Side-chain preferences of a nanobody designed against a RelE/StbE family toxin

The starting design was a 122-residue nanobody that sat with its CDR3 across a strand and the neighbouring helices of its target, an addiction module toxin of the RelE/StbE family from Actinomycetes. Its CDR2 lay beside the toxin's N-terminus and an acidic patch. Every structure and every effect on binding described here was computed rather than measured.

Target sequence: MQLTRVFRTNQFKRDAKALFKKHYDASKLAQAIEALLEQNRTELRTRYRDHALKGNWQGYREIHVEADWLVIYRIERDELLLVLSRTGSHDDLF

Starting nanobody: EVQLLESGGGEVQPGGSLRLSCAASGFTFSSATMSWYRQAPGKQREWVSTINKYLETDYAESVKGRFTISRDNAKNTLYLQMSSLRAEDTAVYYCAKINIFRWLIDGPPLSWGQGTLVTVKP

Here is the predicted structure of the unmutated complex.
Amino acid sequence: MQLTRVFRTNQFKRDAKALFKKHYDASKLAQAIEALLEQNRTELRTRYRDHALKGNWQGYREIHVEADWLVIYRIERDELLLVLSRTGSHDDLF
Amino acid sequence: EVQLLESGGGEVQPGGSLRLSCAASGFTFSSATMSWYRQAPGKQREWVSTINKYLETDYAESVKGRFTISRDNAKNTLYLQMSSLRAEDTAVYYCAKINIFRWLIDGPPLSWGQGTLVTVKP
């Protein structure tokens, strides 16, 4: 099921800006977000290691843009909406 | 560079039909999520329909049952078949491709064509 809308939280916007100042490749992040919008579960599981989060992040999921570059997100299924919540290294986010 | 060229607009009577086309180049069309938007005079541009690479589609409520989005990946062409047209459908119709990279660096989130005018007479 494809998502039709995408929203980034203020914190995600700040996270991404900080990573771009550190010369992280914005095109890789864009590709990962496009994969999230397409919702191809095989690609997300295998290439991006998509999985559900627990505890304080109950209801959220994460993917790996690269080994230590994460995106935390959730989906509002009634609205087909992708909500991008955080991005950064494991240490920065947990 | 993303290039999108809409065509097929024109004048049509209420209840009539029209098929819009959008020729795409500068990206891998078969892998892209593509959309139609429209803008009536004096109004904000509004979303009409989206189709992904798996041919899954979605429509604005105002056009459901009347418009059909489709694509021909061999011709790099996006289509919008419009039926049962109403005066409220009068607008410039735009082909659009999501540009997540530009959005991430605070640029415009969509790449747009030049638009094609659809006029539904009285």

Residues are numbered sequentially along each chain, without an antibody scheme. In CDR3, Ile100, Phe101, Leu104 and Ile105 covered a largely nonpolar helical surface that included target Phe20, Ala26, Leu29, Ala30 and Ile33. Trp103 lay against target Val6, Arg8 and Leu84, and Asp106 formed a salt bridge with Arg8. In CDR2, Asn52, Lys53, Tyr54 and Asp58 met target Gln2, Glu38, Asn40 and Thr4, respectively. Each step was made from, and compared with, the best design so far, termed the baseline.

The first step changed glutamate 56 to glycine, and predicted affinity was far lower. The glutamate had only grazed target Gln2, yet the variant could not be placed reliably on the toxin. So marginal a contact did not explain the loss; glycine may have made CDR2 too flexible.

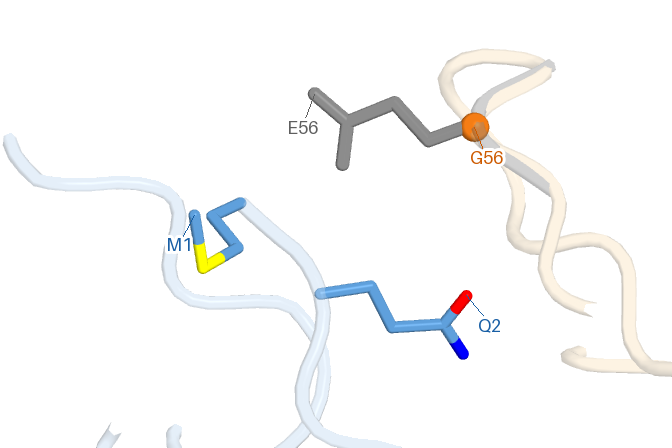
Glutamate 56 to glycine, overlaid on the earlier pose near target Met1 and Gln2, with the old side chain gray, the new residue orange and target residues blue. Here and below, any dashes link polar atoms that lie close in one sampled model; the text counts only contacts that most of the models share.

Changing glutamate 56 to threonine together with phenylalanine 101 to leucine made the modelled interaction stronger. Threonine still only brushed target Gln2, and leucine rested on target Ala26 and Ser27 as the ring had, while binder Tyr54 gained contact with target Glu38. These similar contacts did not reveal which change helped. Both entered the baseline.

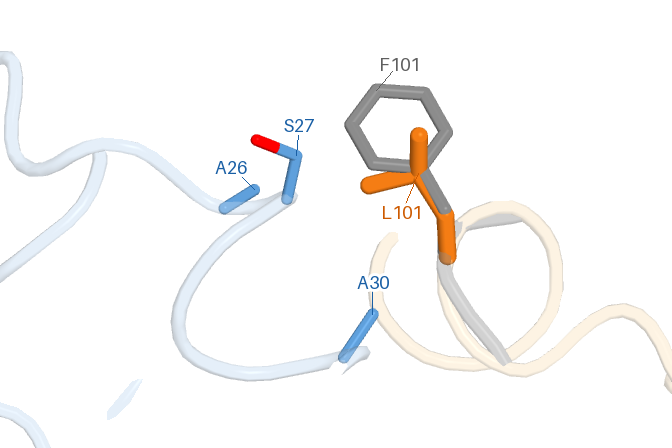
Phenylalanine 101 to leucine, beside target Ala26, Ser27 and Ala30.

With asparagine 52 changed to threonine and leucine 101 back to phenylalanine, computed binding went down sharply. Asn52 had hydrogen-bonded to target Gln2 and touched Glu38, and no dependable binding position emerged for the variant. Since the starting design had accommodated Phe101, suspicion fell on the loss of the asparagine amide, although that change was not tested alone.

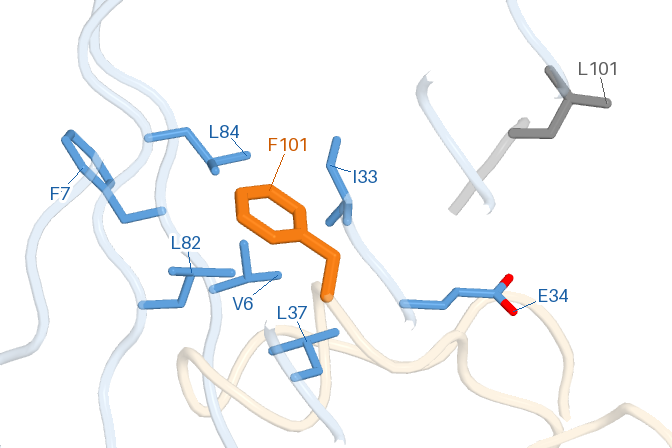
Leucine 101 to phenylalanine, overlaid on the earlier pose, with target residues including Val6, Phe7, Ile33 and Leu37.

The next variant, leucine 104 to isoleucine, was predicted to bind more weakly. Leucine had contacted target Phe20, Leu29, Ala30 and Ile33 and made a backbone hydrogen bond to Arg8. Isoleucine reached Ala26 but lost Ile33 and that bond, and binder Asn52 parted from target Gln2. Branching nearer the backbone probably fitted this hydrophobic site less well.

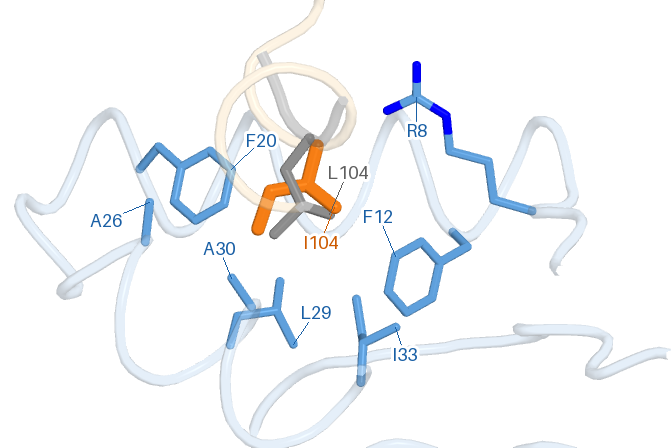
Leucine 104 to isoleucine, among target Arg8, Phe20, Ala26, Leu29 and Ile33.

Lysine 53 to arginine, combined with isoleucine 98 to arginine, gave a much higher predicted affinity. Where lysine had merely rested against target Glu38, Arg53 formed salt bridges with Glu38 and Glu43. Ile98 had lacked a consistent partner, whereas Arg98 paired with target Glu34 and lay against Leu37. Binder Thr56 and Asp58 also gained hydrogen bonds to target Gln2. Long, positively charged side chains plausibly suited this acidic surface, though their separate shares were unknown. Both arginines were carried forward.

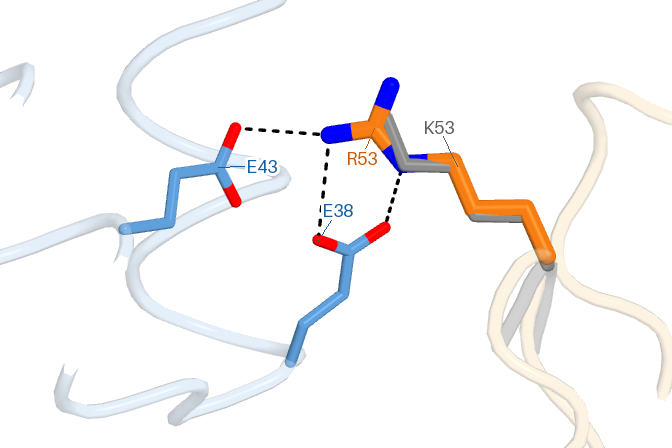
Lysine 53 to arginine, with target Glu38 and Glu43.

When aspartate 58 was changed to lysine and leucine 101 to isoleucine, the modelled interaction became much weaker. Lysine lost the aspartate's hydrogen bonds to target Gln2, and binder Asn52 and Trp47 lost contact with target Gln2 and Thr4, respectively. Isoleucine kept the leucine's partners, target Ala26, Ser27 and Ala30. Disruption around the toxin's N-terminus was therefore the likelier cause, although the changes were not separated.

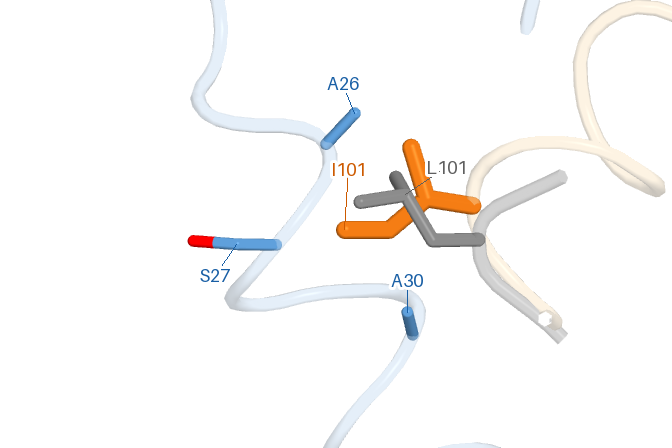
Leucine 101 to isoleucine, against target Ala26, Ser27 and Ala30.

A step pairing threonine 57 to phenylalanine with leucine 104 to tryptophan was far inferior by the score. Thr57 had scarcely reached target Gln2, while Leu104 had sat among hydrophobic helix residues. The variant had no well-defined placement, so crowding by either large ring remained a conjecture.

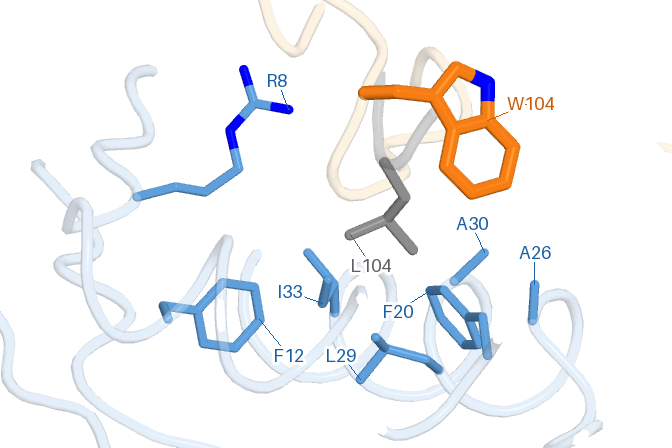
Leucine 104 to tryptophan, with target Phe12, Phe20, Leu29 and Ile33.

Computed binding also fell steeply on changing isoleucine 100 to histidine and tryptophan 103 to aspartate. The isoleucine had covered target Ala30, Ile33, Glu34 and Leu37, and the tryptophan Val6, Phe7, Arg8 and Leu84. No convincing complex was obtained, presumably because polar side chains were costly to bury against these mostly nonpolar surfaces.

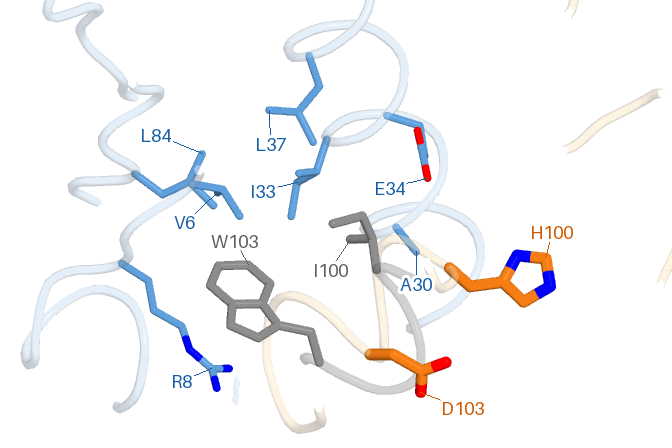
Isoleucine 100 to histidine and tryptophan 103 to aspartate, overlaid on the earlier pose near target Val6, Arg8, Ile33 and Leu37.

Tryptophan 103 to phenylalanine, made alone, produced a design predicted to bind more tightly. The smaller ring gave up target Leu84 but kept Val6, Phe7 and Arg8, along with the backbone hydrogen bond to Arg8. Neighbouring Leu104 now reached target Phe12, suggesting that the loop had settled more snugly. This variant became the baseline.

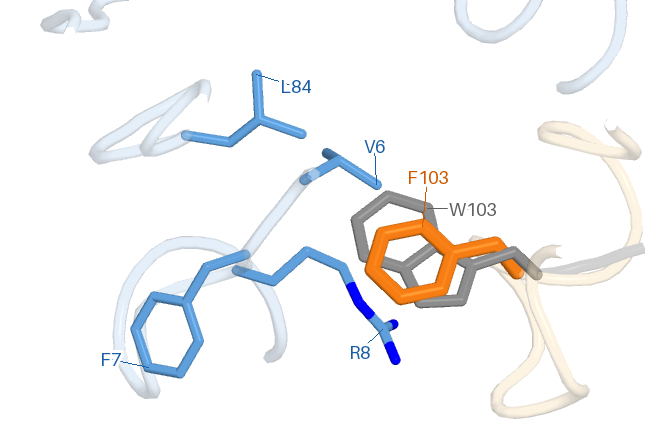
Tryptophan 103 to phenylalanine, beside target Val6, Phe7, Arg8 and Leu84.

Changing threonine 50 to asparagine lowered predicted affinity. Both residues only skimmed the toxin's N-terminus, but binder Arg53 lost its salt bridges to target Glu38 and Glu43, and Asn52 no longer nestled against target Gln2. The effect appeared indirect, perhaps through a shift in CDR2.

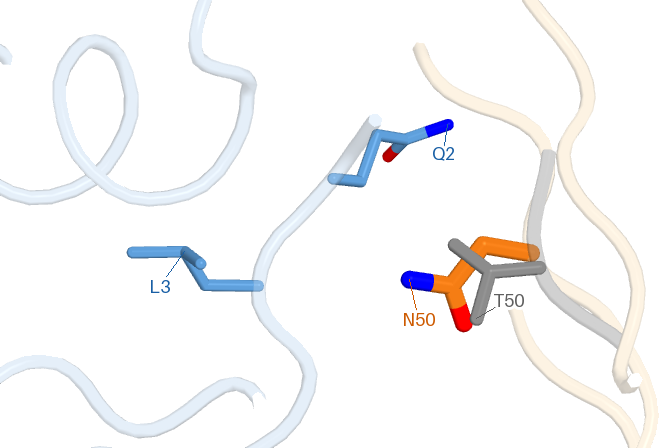
Threonine 50 to asparagine, near target Gln2 and Leu3.

Arginine 53 to lysine with isoleucine 100 to methionine left computed binding essentially unchanged. Lysine lost the salt bridges and hardly met target Glu38, while methionine kept the isoleucine's partners and added target Val6. A loss and a gain may have cancelled, or the bridges may have been worth less than they appeared, since Arg53 also lay near the like charge of target Arg47. The baseline was retained.

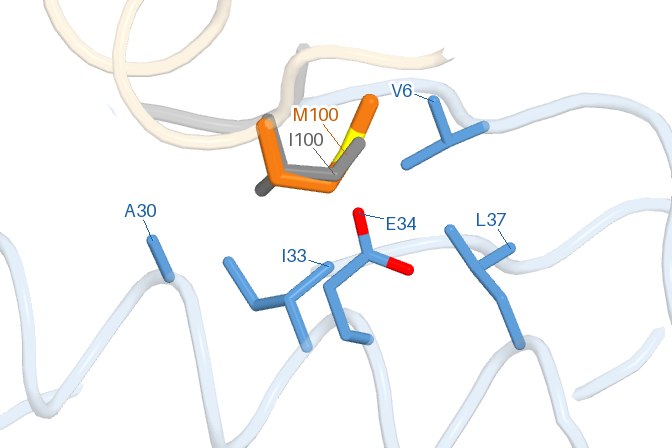
Isoleucine 100 to methionine, with target Val6, Ala30, Ile33, Glu34 and Leu37.

After isoleucine 100 was changed to lysine and aspartate 106 to tyrosine, the nanobody was predicted to bind far more weakly. Its position on the toxin became uncertain. The changes put a charge where isoleucine had covered target Ile33 and Leu37 and removed the acidic partner of target Arg8; either could have contributed.

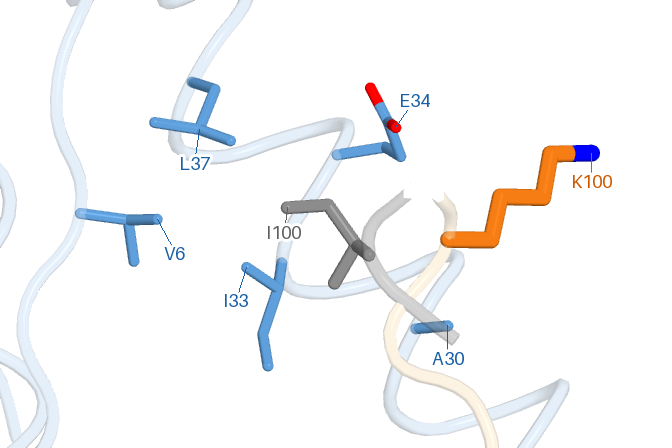
Isoleucine 100 to lysine, overlaid on the earlier pose near target Ala30, Ile33, Glu34 and Leu37.

Threonine 56 to valine, together with phenylalanine 103 to tryptophan, weakened the modelled interaction. Valine preserved the backbone hydrogen bond to target Gln2, but binder Asp58 lost part of its hold on that residue. Tryptophan regained target Leu84 and lost Phe7. The result agreed with the earlier preference for phenylalanine, leaving the valine's own effect unresolved.

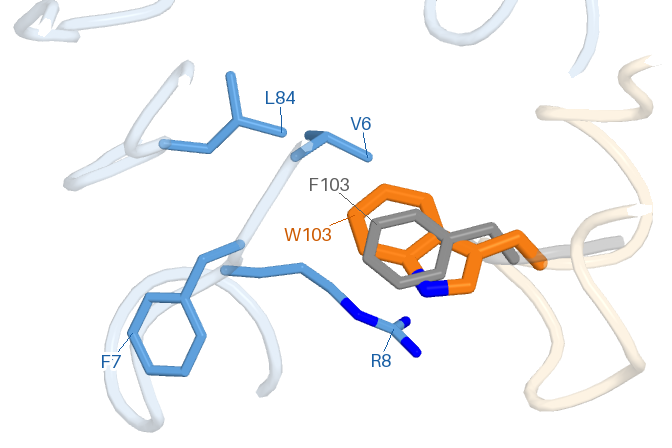
Phenylalanine 103 to tryptophan, beside target Val6, Phe7, Arg8 and Leu84.

Changing arginine 98 to histidine and leucine 104 to aspartate left predicted affinity much lower. The nanobody adopted a different pose, in which His98 touched target Ser27 instead of pairing with Glu34, and Asp104 made no lasting contact. A salt bridge and a hydrophobic anchor had gone together, so neither could be blamed alone.

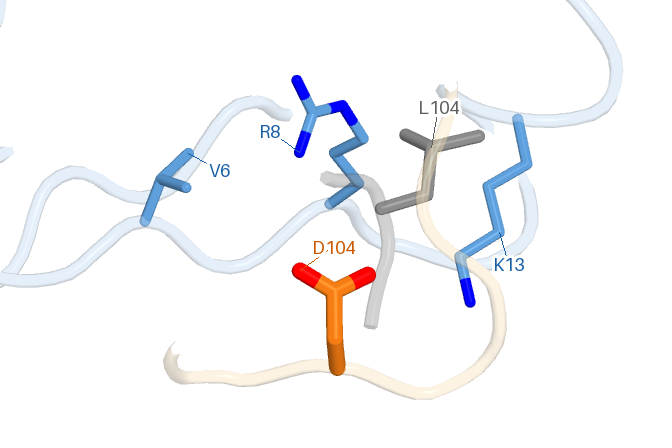
Leucine 104 to aspartate, with the earlier binder overlaid on the new pose near target Val6, Arg8 and Lys13.

The variant with phenylalanine 103 changed to isoleucine was markedly inferior by the score. Isoleucine kept target Val6 and the backbone bond to Arg8 but no longer lay against Phe7 or Arg8, and binder Leu104 lost target Phe12. Hydrophobicity alone seemed insufficient here, a flat ring probably covering the strand better.

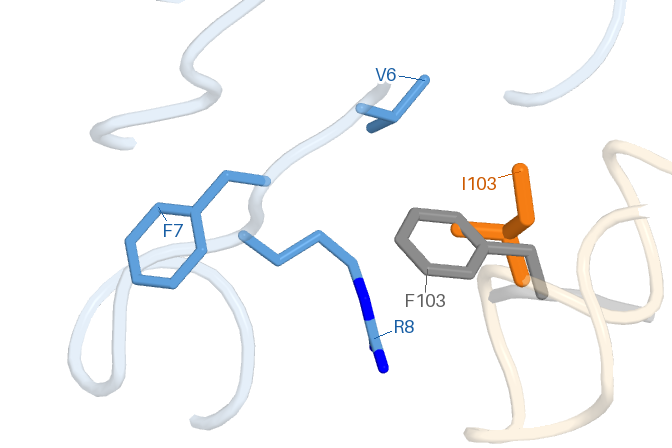
Phenylalanine 103 to isoleucine, against target Val6, Phe7 and Arg8.

Leucine 104 to arginine sent computed binding down steeply. No trustworthy arrangement of the complex was found. Because leucine had been surrounded by target Phe12, Phe20, Leu29, Ala30 and Ile33, a long, charged side chain was probably both too large and too polar for the site.

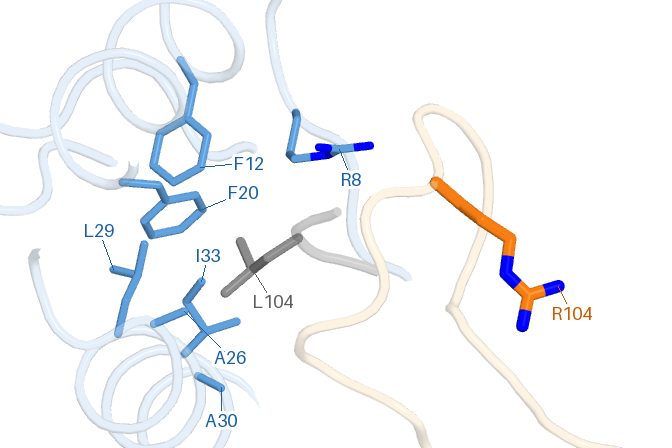
Leucine 104 to arginine, overlaid on the earlier pose among target Phe12, Phe20, Leu29 and Ile33.

With threonine 56 changed to aspartate and aspartate 106 to glycine, predicted affinity stayed about level. Asp56 maintained the backbone hydrogen bond to target Gln2, while Gly106 kept only a glancing contact with target Arg8 in place of the salt bridge. That bridge thus seemed dispensable, unless Asp56 compensated for it. Neither change was kept.

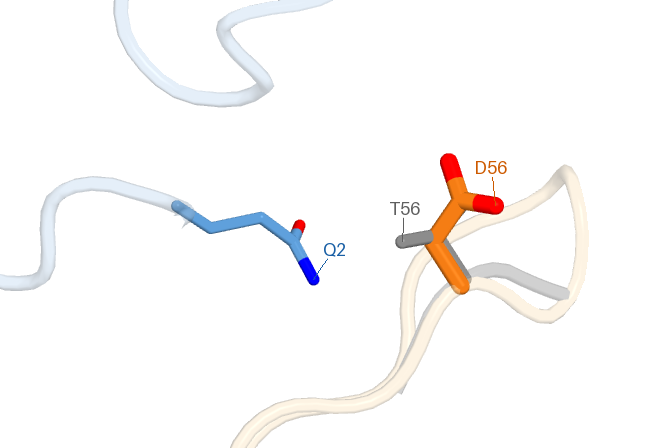
Threonine 56 to aspartate, beside target Gln2.

The best design overall carried Arg53, Thr56, Arg98, Leu101 and Phe103, and was predicted to bind far more tightly than the starting nanobody, with a confidently modelled interface.

Final nanobody: EVQLLESGGGEVQPGGSLRLSCAASGFTFSSATMSWYRQAPGKQREWVSTINRYLTTDYAESVKGRFTISRDNAKNTLYLQMSSLRAEDTAVYYCAKRNILRFLIDGPPLSWGQGTLVTVKP

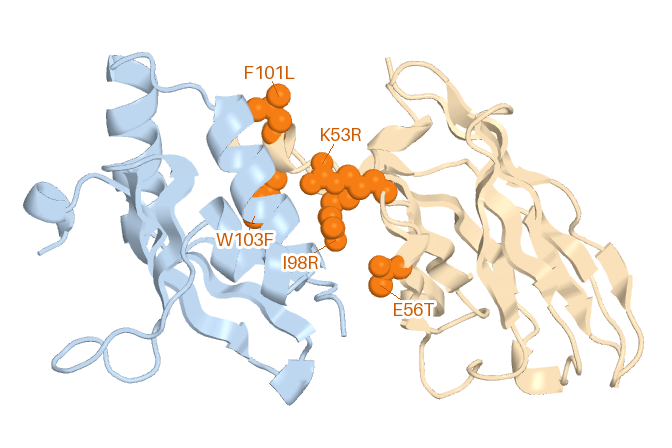
The whole final complex, with the target pale blue, the binder pale orange and the side chains that differ from the start as orange spheres.

Taken together, the predictions favoured a hydrophobic CDR3 core of closely matched shape. Leucine at 104 suited the site around target Phe12, Phe20 and Ile33, and phenylalanine at 103 suited the strand from Val6 to Arg8 better than tryptophan and much better than isoleucine. Isoleucine, or possibly methionine, at 100 and leucine at 101 completed the cover of the helix. Around this core, the predictions favoured arginines at 53 and 98, introduced as a pair and facing target Glu38, Glu43 and Glu34, with Asn52, Asp58 and the backbone of residue 56 hydrogen-bonding to target Gln2. The salt bridge from Asp106 appeared less important. They argued against charge or early branching at 104, glycine at 56 and asparagine at 50 and, from paired changes only, against tryptophan at 104, lysine at 58 and polar or charged side chains at 100 and 103.